# Fitting a nanobody to the strands of beta-microseminoprotein

A site built largely from beta strands poses a mixed chemical problem. Nonpolar side chains and cysteines lie beside charges and exposed backbone, and a binder must cover the greasy parts without leaving the polar ones unpartnered. Here the site belonged to beta-microseminoprotein from the olive baboon, Papio anubis.

The target sequence was: SCSFMPNERFPGDSTRECTDLKGNKHPINSKWQTDNCEACTCYETEIICCTLIATPVGYDKNKCQRIFKKEECKYIVVEKKNPKKTCPIDQWIL

The starting nanobody was: QVQLQESGGGLVQPGGSLRLSCAASGFTFDFYVDYWVRQAPEKGLEWVSTIFSFNNNTYYKDSVKGRFTVSRDNAKNTLYLQMNSLKPEDAAQYYCARKDIFSKEPPYRGQGTQVTVSS

The predicted pose of the binder on its target:
Amino acid sequence: SCSFMPNERFPGDSTRECTDLKGNKHPINSKWQTDNCEACTCYETEIICCTLIATPVGYDKNKCQRIFKKEECKYIVVEKKNPKKTCPIDQWIL
Amino acid sequence: QVQLQESGGGLVQPGGSLRLSCAASGFTFDFYVDYWVRQAPEKGLEWVSTIFSFNNNTYYKDSVKGRFTVSRDNAKNTLYLQMNSLKPEDAAQYYCARKDIFSKEPPYRGQGTQVTVSS
């Protein structure tokens, strides 16, 4: 899934770049990665950020919990009472 | 110009195996999703499996999980689908597809390769 942010510039601003939420500058058509396992690109009118991982959503919410493993850029779904045991997943969001 | 070319289809008995290949050329985007879809006669396209370009995470339709394995060889720019324990319901035209994750355009799709499971 992707999110979009307007690339609004001040009147008279001749620079061709985007500013991300941390304040970093990125040229038009450049691509970069975030700490949240996303890839972003800068277009004239918008910044597009898309996830690089699928999100599990089809699992037993009462018995299981979803844990984000940031360093591995993945989710695991494990039992709440025994986190060493994985749970079945039957639906994902890409 | 971009191209996806599938190969490796054929006739196999139930329980047999096939390995499909998808050779990609001409693509310039770095962040993409590759997937296999299939279509039986007079049916719609059915998603089979997905692999992300950057982290190689894989995802499978439940009915093929444990029997099919998707993989990619980046040096050859080639996507693979290893199909084991084939069933008559797996018979279909198989297509690979590639989508730039940033684009709103539909995925690029190859011409397909036919998998036939004897009945």
């Amino acid at each position: 899934s992707c999110s979009f942010m307007p690339n609004e510039r001040f009147p008279g601003d001749s620079t061709r770049e985007c500013t991300d939420l941390k304040g970093n500058k990125h040229p038009i058509n450049s691509k970069w990665q975030t700490d949240n396992c996303e890839a972003c690109t800068c277009y004239e009118t918008e910044i597009i950020c898309c996830t690089l991982i699928a999100t599990p959503v089809g699992y037993d919410k009462n018995k299981c919990q979803r844990i984000f493993k940031k360093e591995e850029c993945k989710y695991i779904v494990v039992e709440k009472k025994n986190p060493k045991k994985t749970c079945p997943i039957d639906q994902w969001i890409l | 110009q971009v191209q996806l070319q599938e190969s490796g289809g054929g006739l196999v008995q139930p329980g047999g195996s096939l390995r499909l290949s998808c050779a990609a050329s001409g693509f310039t985007f770095d962040f993409y999703v590759d997937y296999w879809v299939r279509q039986a006669p007079e049916k719609g396209l059915e998603w089979v499996s997905t692999i992300f370009s950057f982290n190689n995470n894989t995802y499978y339709k439940d009915s093929v999980k444990g029997r099919f394995t998707v993989s990619r060889d980046n040096a050859k720019n080639t996507l693979y689908l290893q199909m084991n324990s084939l069933k008559p319901e797996d018979a279909a035209q198989y297509y690979c597809a590639r989508k730039d994750i940033f684009s709103k355009e539909p995925p690029y799709r190859g011409q397909g390769t036919q998998v036939t499971v004897s009945s």

Every structure and outcome that follows was computed from a predicted interface, and none was measured. Residues are numbered sequentially along each chain, without an antibody numbering scheme. Each mutant was made from, and compared with, the best design so far, which we will call the incumbent.

## CDR2 and the surface around target Leu52

We began with Asn57Tyr in the binder's CDR2, where asparagine only grazed target Ile53 and Cys73. Set against the starting design, this mutant was predicted to bind better, and it became the incumbent. The tyrosine lay against both residues and hydrogen-bonded to the backbone of target Glu72. Its longer reach probably helped in this version of the loop.

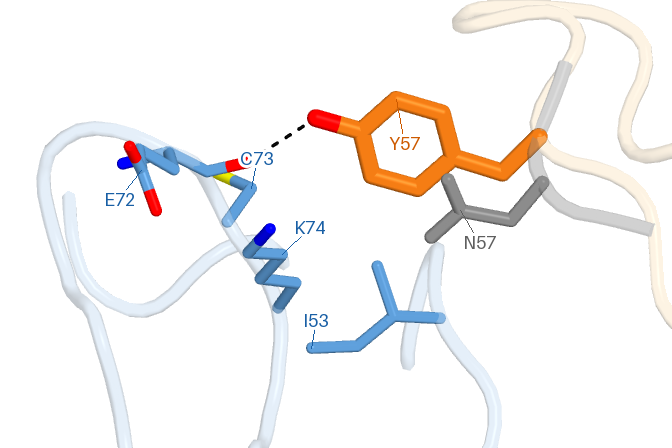
Asn57Tyr near target Ile53, Glu72, Cys73 and Lys74, with the old side chain gray, the new one orange and target residues blue. Throughout, dashed lines are the polar contacts of just the one model drawn; the description keeps to bonds found in a majority of the models.

Next came Phe54Leu with Asn55Met. The phenylalanine had rested on target Gln33 and Leu52, while the asparagine hydrogen-bonded to that leucine's backbone. The pair left the nanobody a far weaker predicted binder, with no reliable placement on the target. Methionine's side chain cannot donate a hydrogen bond, which may have mattered, but neither substitution was tested alone.

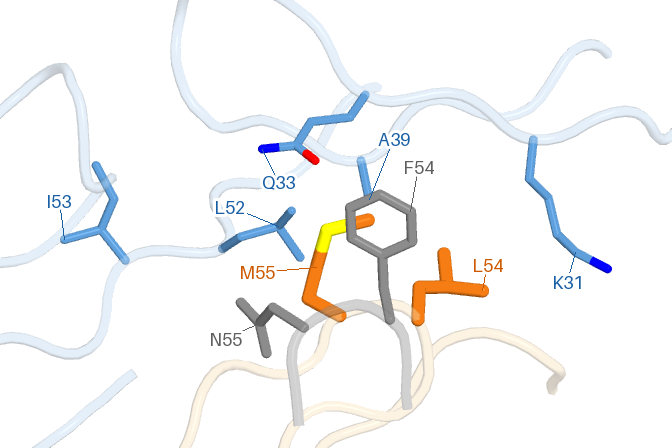
Phe54Leu and Asn55Met, with target Lys31, Gln33, Ala39, Leu52 and Ile53.

Phe54Thr replaced the same ring, together with Tyr59Trp. The tyrosine had touched target Ala54 and Trp92 and hydrogen-bonded to the alanine's backbone. The computed verdict was slightly weakened binding. The nanobody shifted, bringing its Trp59 against target Leu52, Ile53 and Cys73, with a hydrogen bond to the cysteine's backbone, while its Thr54 hardly reached target Gln33. New framework contacts may have partly offset those lost elsewhere.

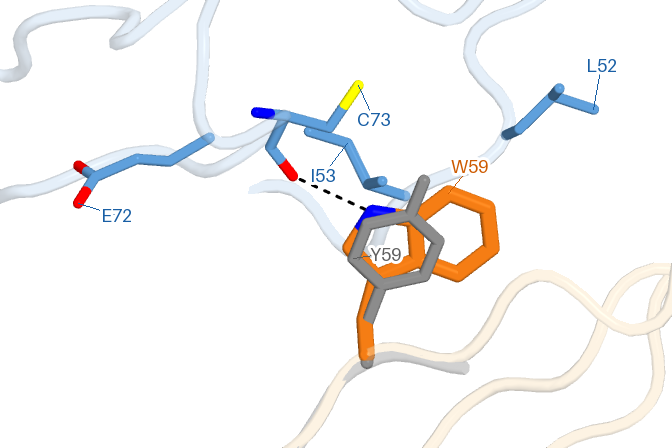
Tyr59Trp near target Leu52, Ile53, Glu72 and Cys73, with the old binder laid onto the new pose.

## CDR3 and the strands around target Cys40

Phe102Leu changed a CDR3 ring that lay across target Lys31, Ala39, Cys40, Thr41, Ile48 and Cys50. This substitution left predicted affinity about where it was, so the incumbent stayed. Leucine kept all those partners except Ile48, suggesting that a sizeable aliphatic group could stand in for the ring.

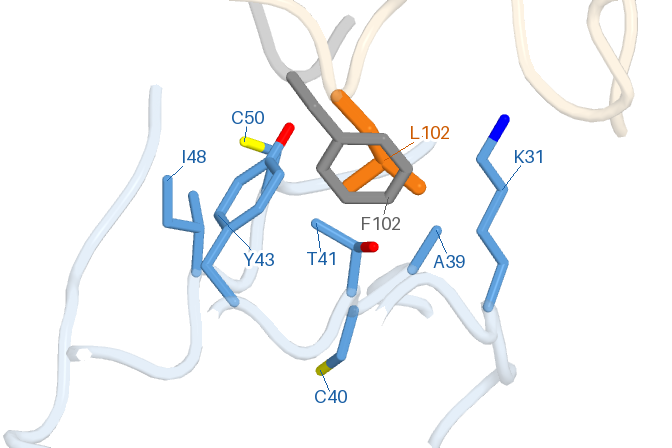
Phe102Leu among target Lys31, Ala39, Cys40, Thr41, Tyr43, Ile48 and Cys50.

Phe102Val replaced the same ring on the same patch. Incorporating it was predicted to reduce affinity sharply, and no dependable bound structure emerged. Valine is shorter than leucine and branches closer to the backbone, so it probably could not reach far enough across these strands.

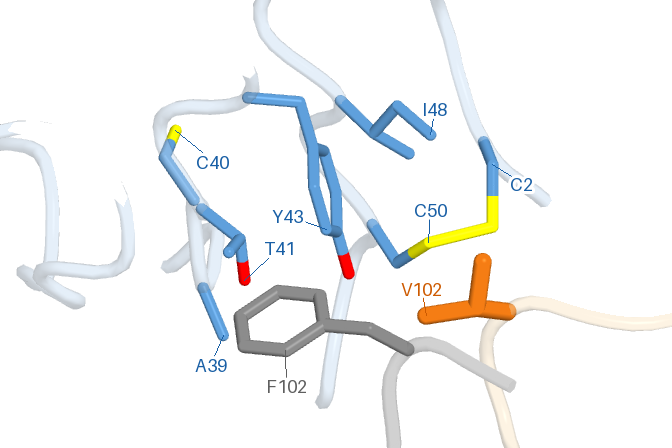
Phe102Val, with target residues including Ala39, Cys40, Ile48 and Cys50.

## The aromatic side chains of CDR2

Tyr59Met exchanged the tyrosine that met target Ala54 and Trp92. Compared with the incumbent, its modelled binding was far inferior, and the nanobody's position became uncertain. A flexible thioether apparently could not replace a flat ring tipped with a hydrogen-bonding hydroxyl.

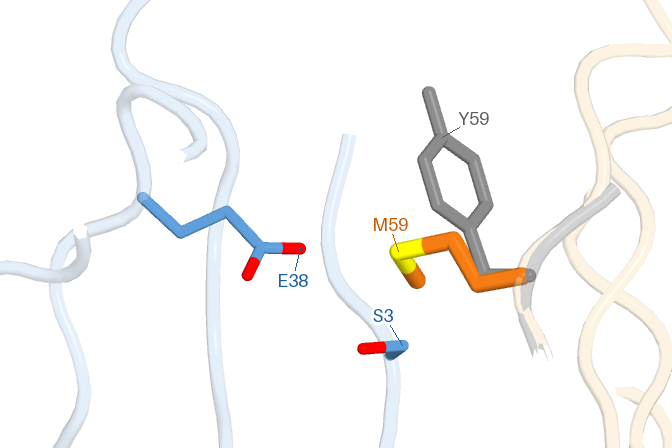
Tyr59Met, with target Ser3 and Glu38 and the old binder laid onto the new pose.

Phe54Val, made alone, removed the ring from beside target Gln33 and Leu52. It made the nanobody a stronger predicted binder and joined Tyr57 in the incumbent. Valine kept only the leucine contact. Elsewhere, binder Asp62 met target Asp90, and binder Phe31 lost target Leu52. A compact nonpolar group seemed sufficient here, although the contacts did not explain why it did better.

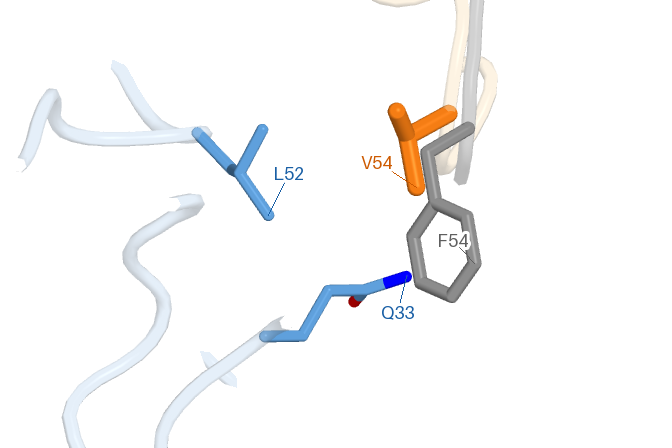
Phe54Val beside target Gln33 and Leu52.

## The flanks of the site and target Cys50

Tyr57Asn was then combined with Lys104Arg. The tyrosine had engaged target Ile53, Glu72 and Cys73, and the CDR3 lysine had leaned on target Phe4. Predicted binding came out essentially unchanged, and neither substitution was kept. Arginine retained Phe4 and formed a salt bridge with target Glu46, while asparagine merely brushed the surface. A gain may have cancelled a loss, or both effects may have been small.

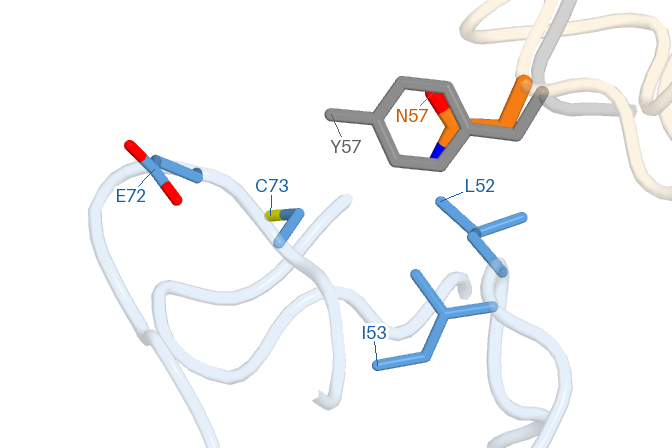
Tyr57Asn near target Leu52, Ile53, Glu72 and Cys73.

Ile101Val trimmed a CDR3 side chain that sat on target Cys50. This substitution weakened predicted affinity. Valine still touched that cysteine and added target Leu52, and binder Asp30 gained a salt bridge to target Lys31. However, binder Phe31 lost that lysine, and binder Tyr57 lost target Ile53 and Cys73. The cost may therefore have come from adjustments across the interface.

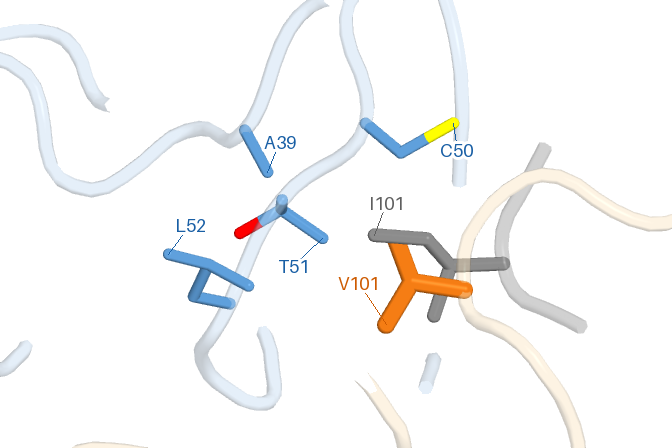
Ile101Val near target Ala39, Cys50, Thr51 and Leu52.

Lys104Arg was next tried alone, at the contact with target Phe4. Introducing it was not predicted to alter affinity appreciably, and lysine stayed. The salt bridge to target Glu46 formed again, but such pairs often barely repay the cost of shedding water. The result also implied that losing Tyr57 had cost little in the earlier pairing.

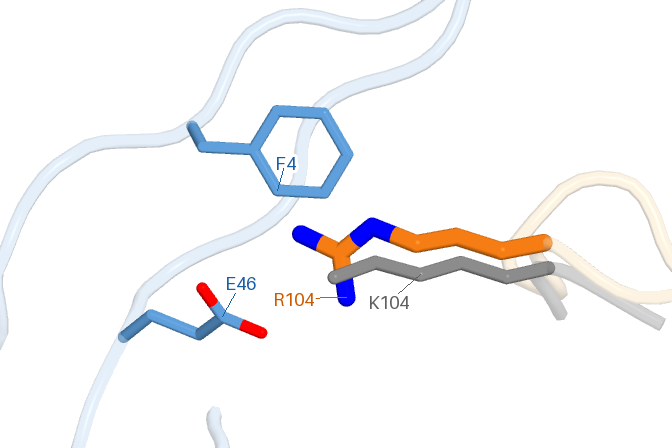
Lys104Arg beside target Phe4 and Glu46.

## Around target Ile53 and Leu94

Phe52Leu altered a binder ring that touched target Leu52, Ile53 and Leu94. Against the incumbent, the mutant's computed binding proved far poorer, and it could not be placed with confidence. Spanning those nonpolar side chains probably took the breadth of a ring, even though leucine had sufficed at binder position 102.

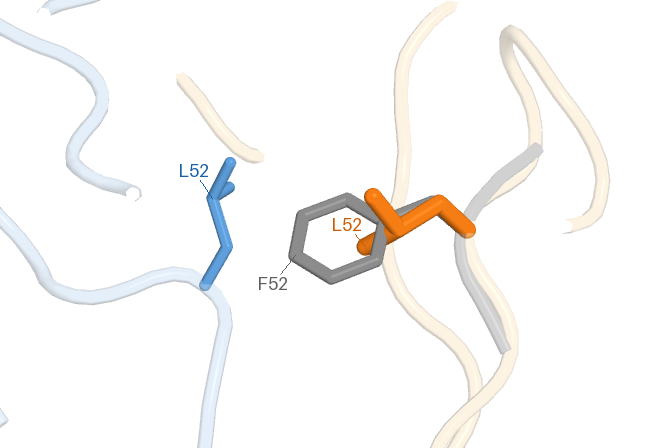
Binder Phe52Leu, with target Leu52 and the old binder laid onto the new pose.

Asn56Gly came paired with Tyr57Asn. Binder Asn56 had no lasting partner, whereas the tyrosine met target Ile53, Glu72 and Cys73. The pair left an about equally good predicted binder and was not retained. Glycine made no steady contact either, but the new asparagine hydrogen-bonded to the backbones of target Glu72 and Cys73, perhaps compensating for lost packing.

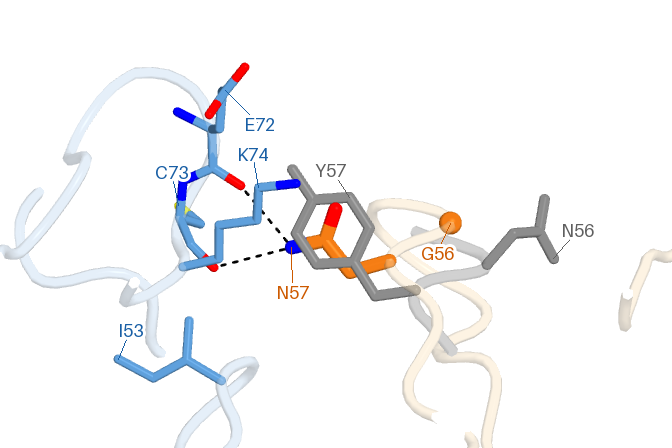
Asn56Gly and Tyr57Asn near target Ile53, Glu72, Cys73 and Lys74.

Val33Leu enlarged a CDR1 residue that had no consistent contact with the target. The prediction was for unchanged binding, so valine remained. Leucine found no partner either, and new contacts elsewhere, including binder Lys65 with target Ile89 and Trp92, brought no evident benefit.

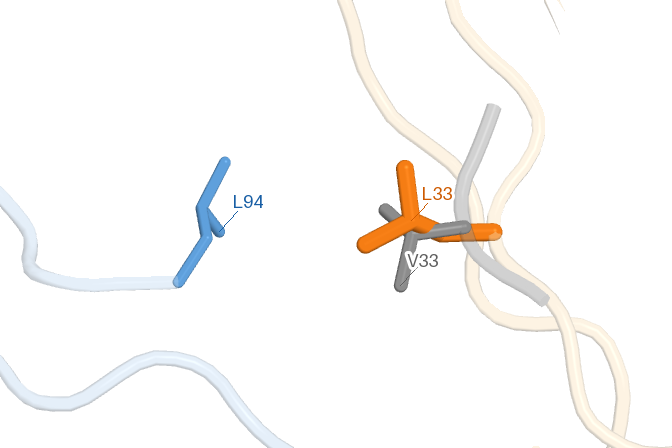
Val33Leu, shown with target Leu94.

## CDR2 and the patch at target Glu46

Another mutant combined Asn56Gly, at a position without a steady partner, with Lys104Arg, at the contact with target Phe4. Together they slightly improved predicted affinity, and both entered the incumbent. Arginine again met target Phe4 and Glu46, while glycine stayed unengaged. Since arginine alone had made no difference, glycine may have contributed by easing the loop's backbone, but the contacts did not show how.

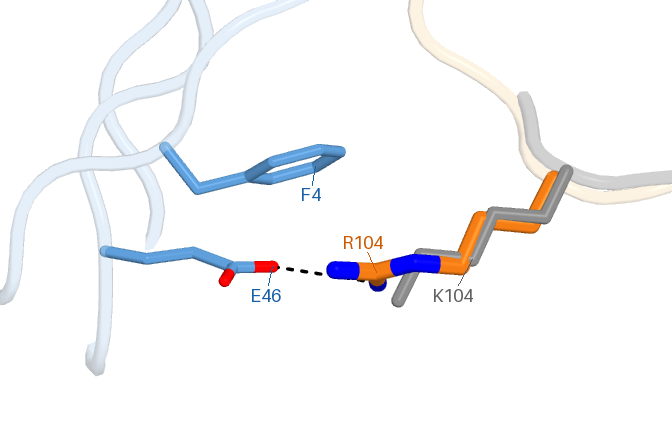
Lys104Arg with target Phe4 and Glu46.

## Across the three loops

Val33Ile returned to the unengaged valine in CDR1. Incorporating it was expected to leave affinity much the same, and it was not carried forward. Isoleucine reached target Leu94, but binder Tyr35 lost its contact there, so one interaction may simply have replaced another.

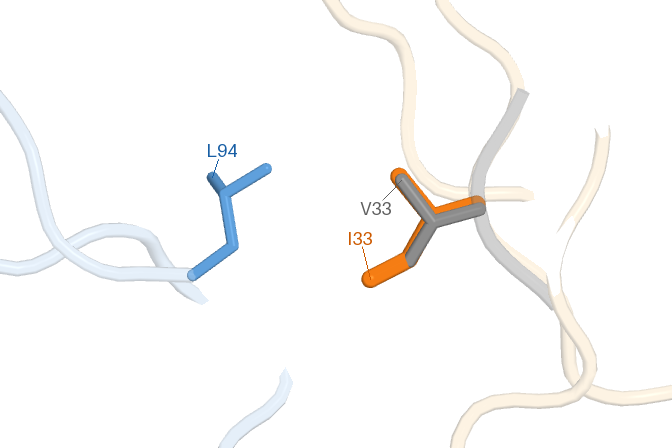
Val33Ile, shown with target Leu94.

Val54Tyr and Arg104Tyr were made together. The valine had touched target Leu52, and the arginine target Phe4 and Glu46. Set beside the incumbent, this mutant was far inferior in predicted binding. Binder Tyr54 contacted target Leu52 and hydrogen-bonded to target Gln33, whereas binder Tyr104 only skimmed target Glu46 and Ile48. Losing the arginine's packing and salt bridge was a plausible cause, though renewed bulk at position 54 could also have hurt.

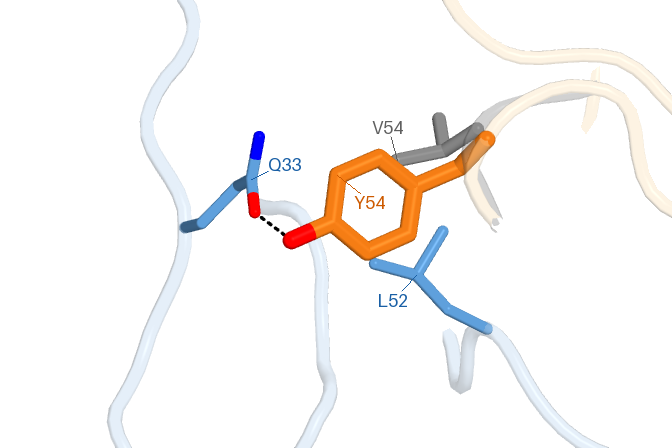
Val54Tyr beside target Gln33 and Leu52.

Phe102Lys replaced the CDR3 ring that covered target Ala39, Ile48, Cys50 and their neighbours. It left the nanobody a much weaker predicted binder, without a trustworthy bound arrangement. A positive charge was probably costly to bury on this largely nonpolar patch, especially near target Lys31.

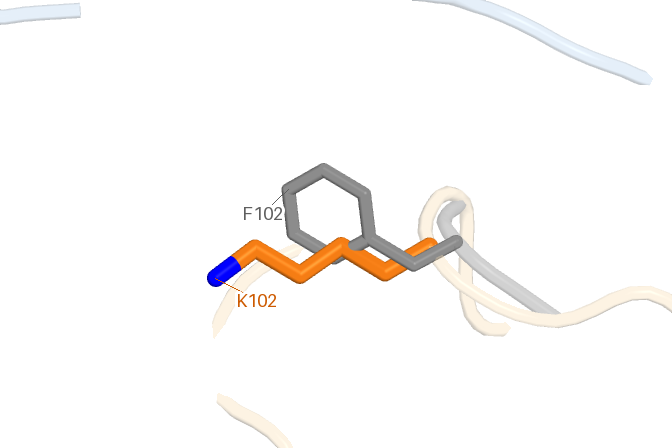
Phe102Lys, with the old binder laid onto the new pose and no target residue close enough to draw.

## The whole interface

The best design carried Phe54Val, Asn56Gly, Asn57Tyr and Lys104Arg. It was predicted to bind far better than the starting nanobody, with moderate confidence in its modelled interface.

Its sequence was: QVQLQESGGGLVQPGGSLRLSCAASGFTFDFYVDYWVRQAPEKGLEWVSTIFSVNGYTYYKDSVKGRFTVSRDNAKNTLYLQMNSLKPEDAAQYYCARKDIFSREPPYRGQGTQVTVSS

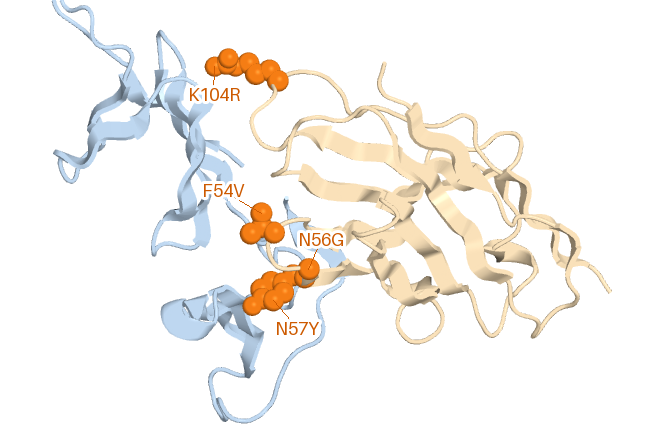
The final complex, with the target pale blue, the binder pale orange and side chains that differ from the start as orange spheres.

What, then, did this target want? The predictions favored three anchors on the binder: phenylalanine at 52 against target Leu52, Ile53 and Leu94; tyrosine at 59 against target Ala54 and Trp92; and a large nonpolar side chain at 102, either phenylalanine or leucine, across the strands around target Cys40. Binder Phe31 and the backbone hydrogen bond from Asn55 accompanied them, though neither was tested alone.

Around those anchors, the predictions favored isoleucine over valine at binder position 101 and valine over phenylalanine at 54. Tyrosine at 57 helped initially, although asparagine matched it in later combinations, and Gly56 with Arg104 added a slight joint benefit. The substitutions to avoid were those that removed the rings at 52 and 59, or put a short or positively charged side chain at 102. An extra contact was often no gain at all, so the predictions favored preserving the anchors before adding anything around them.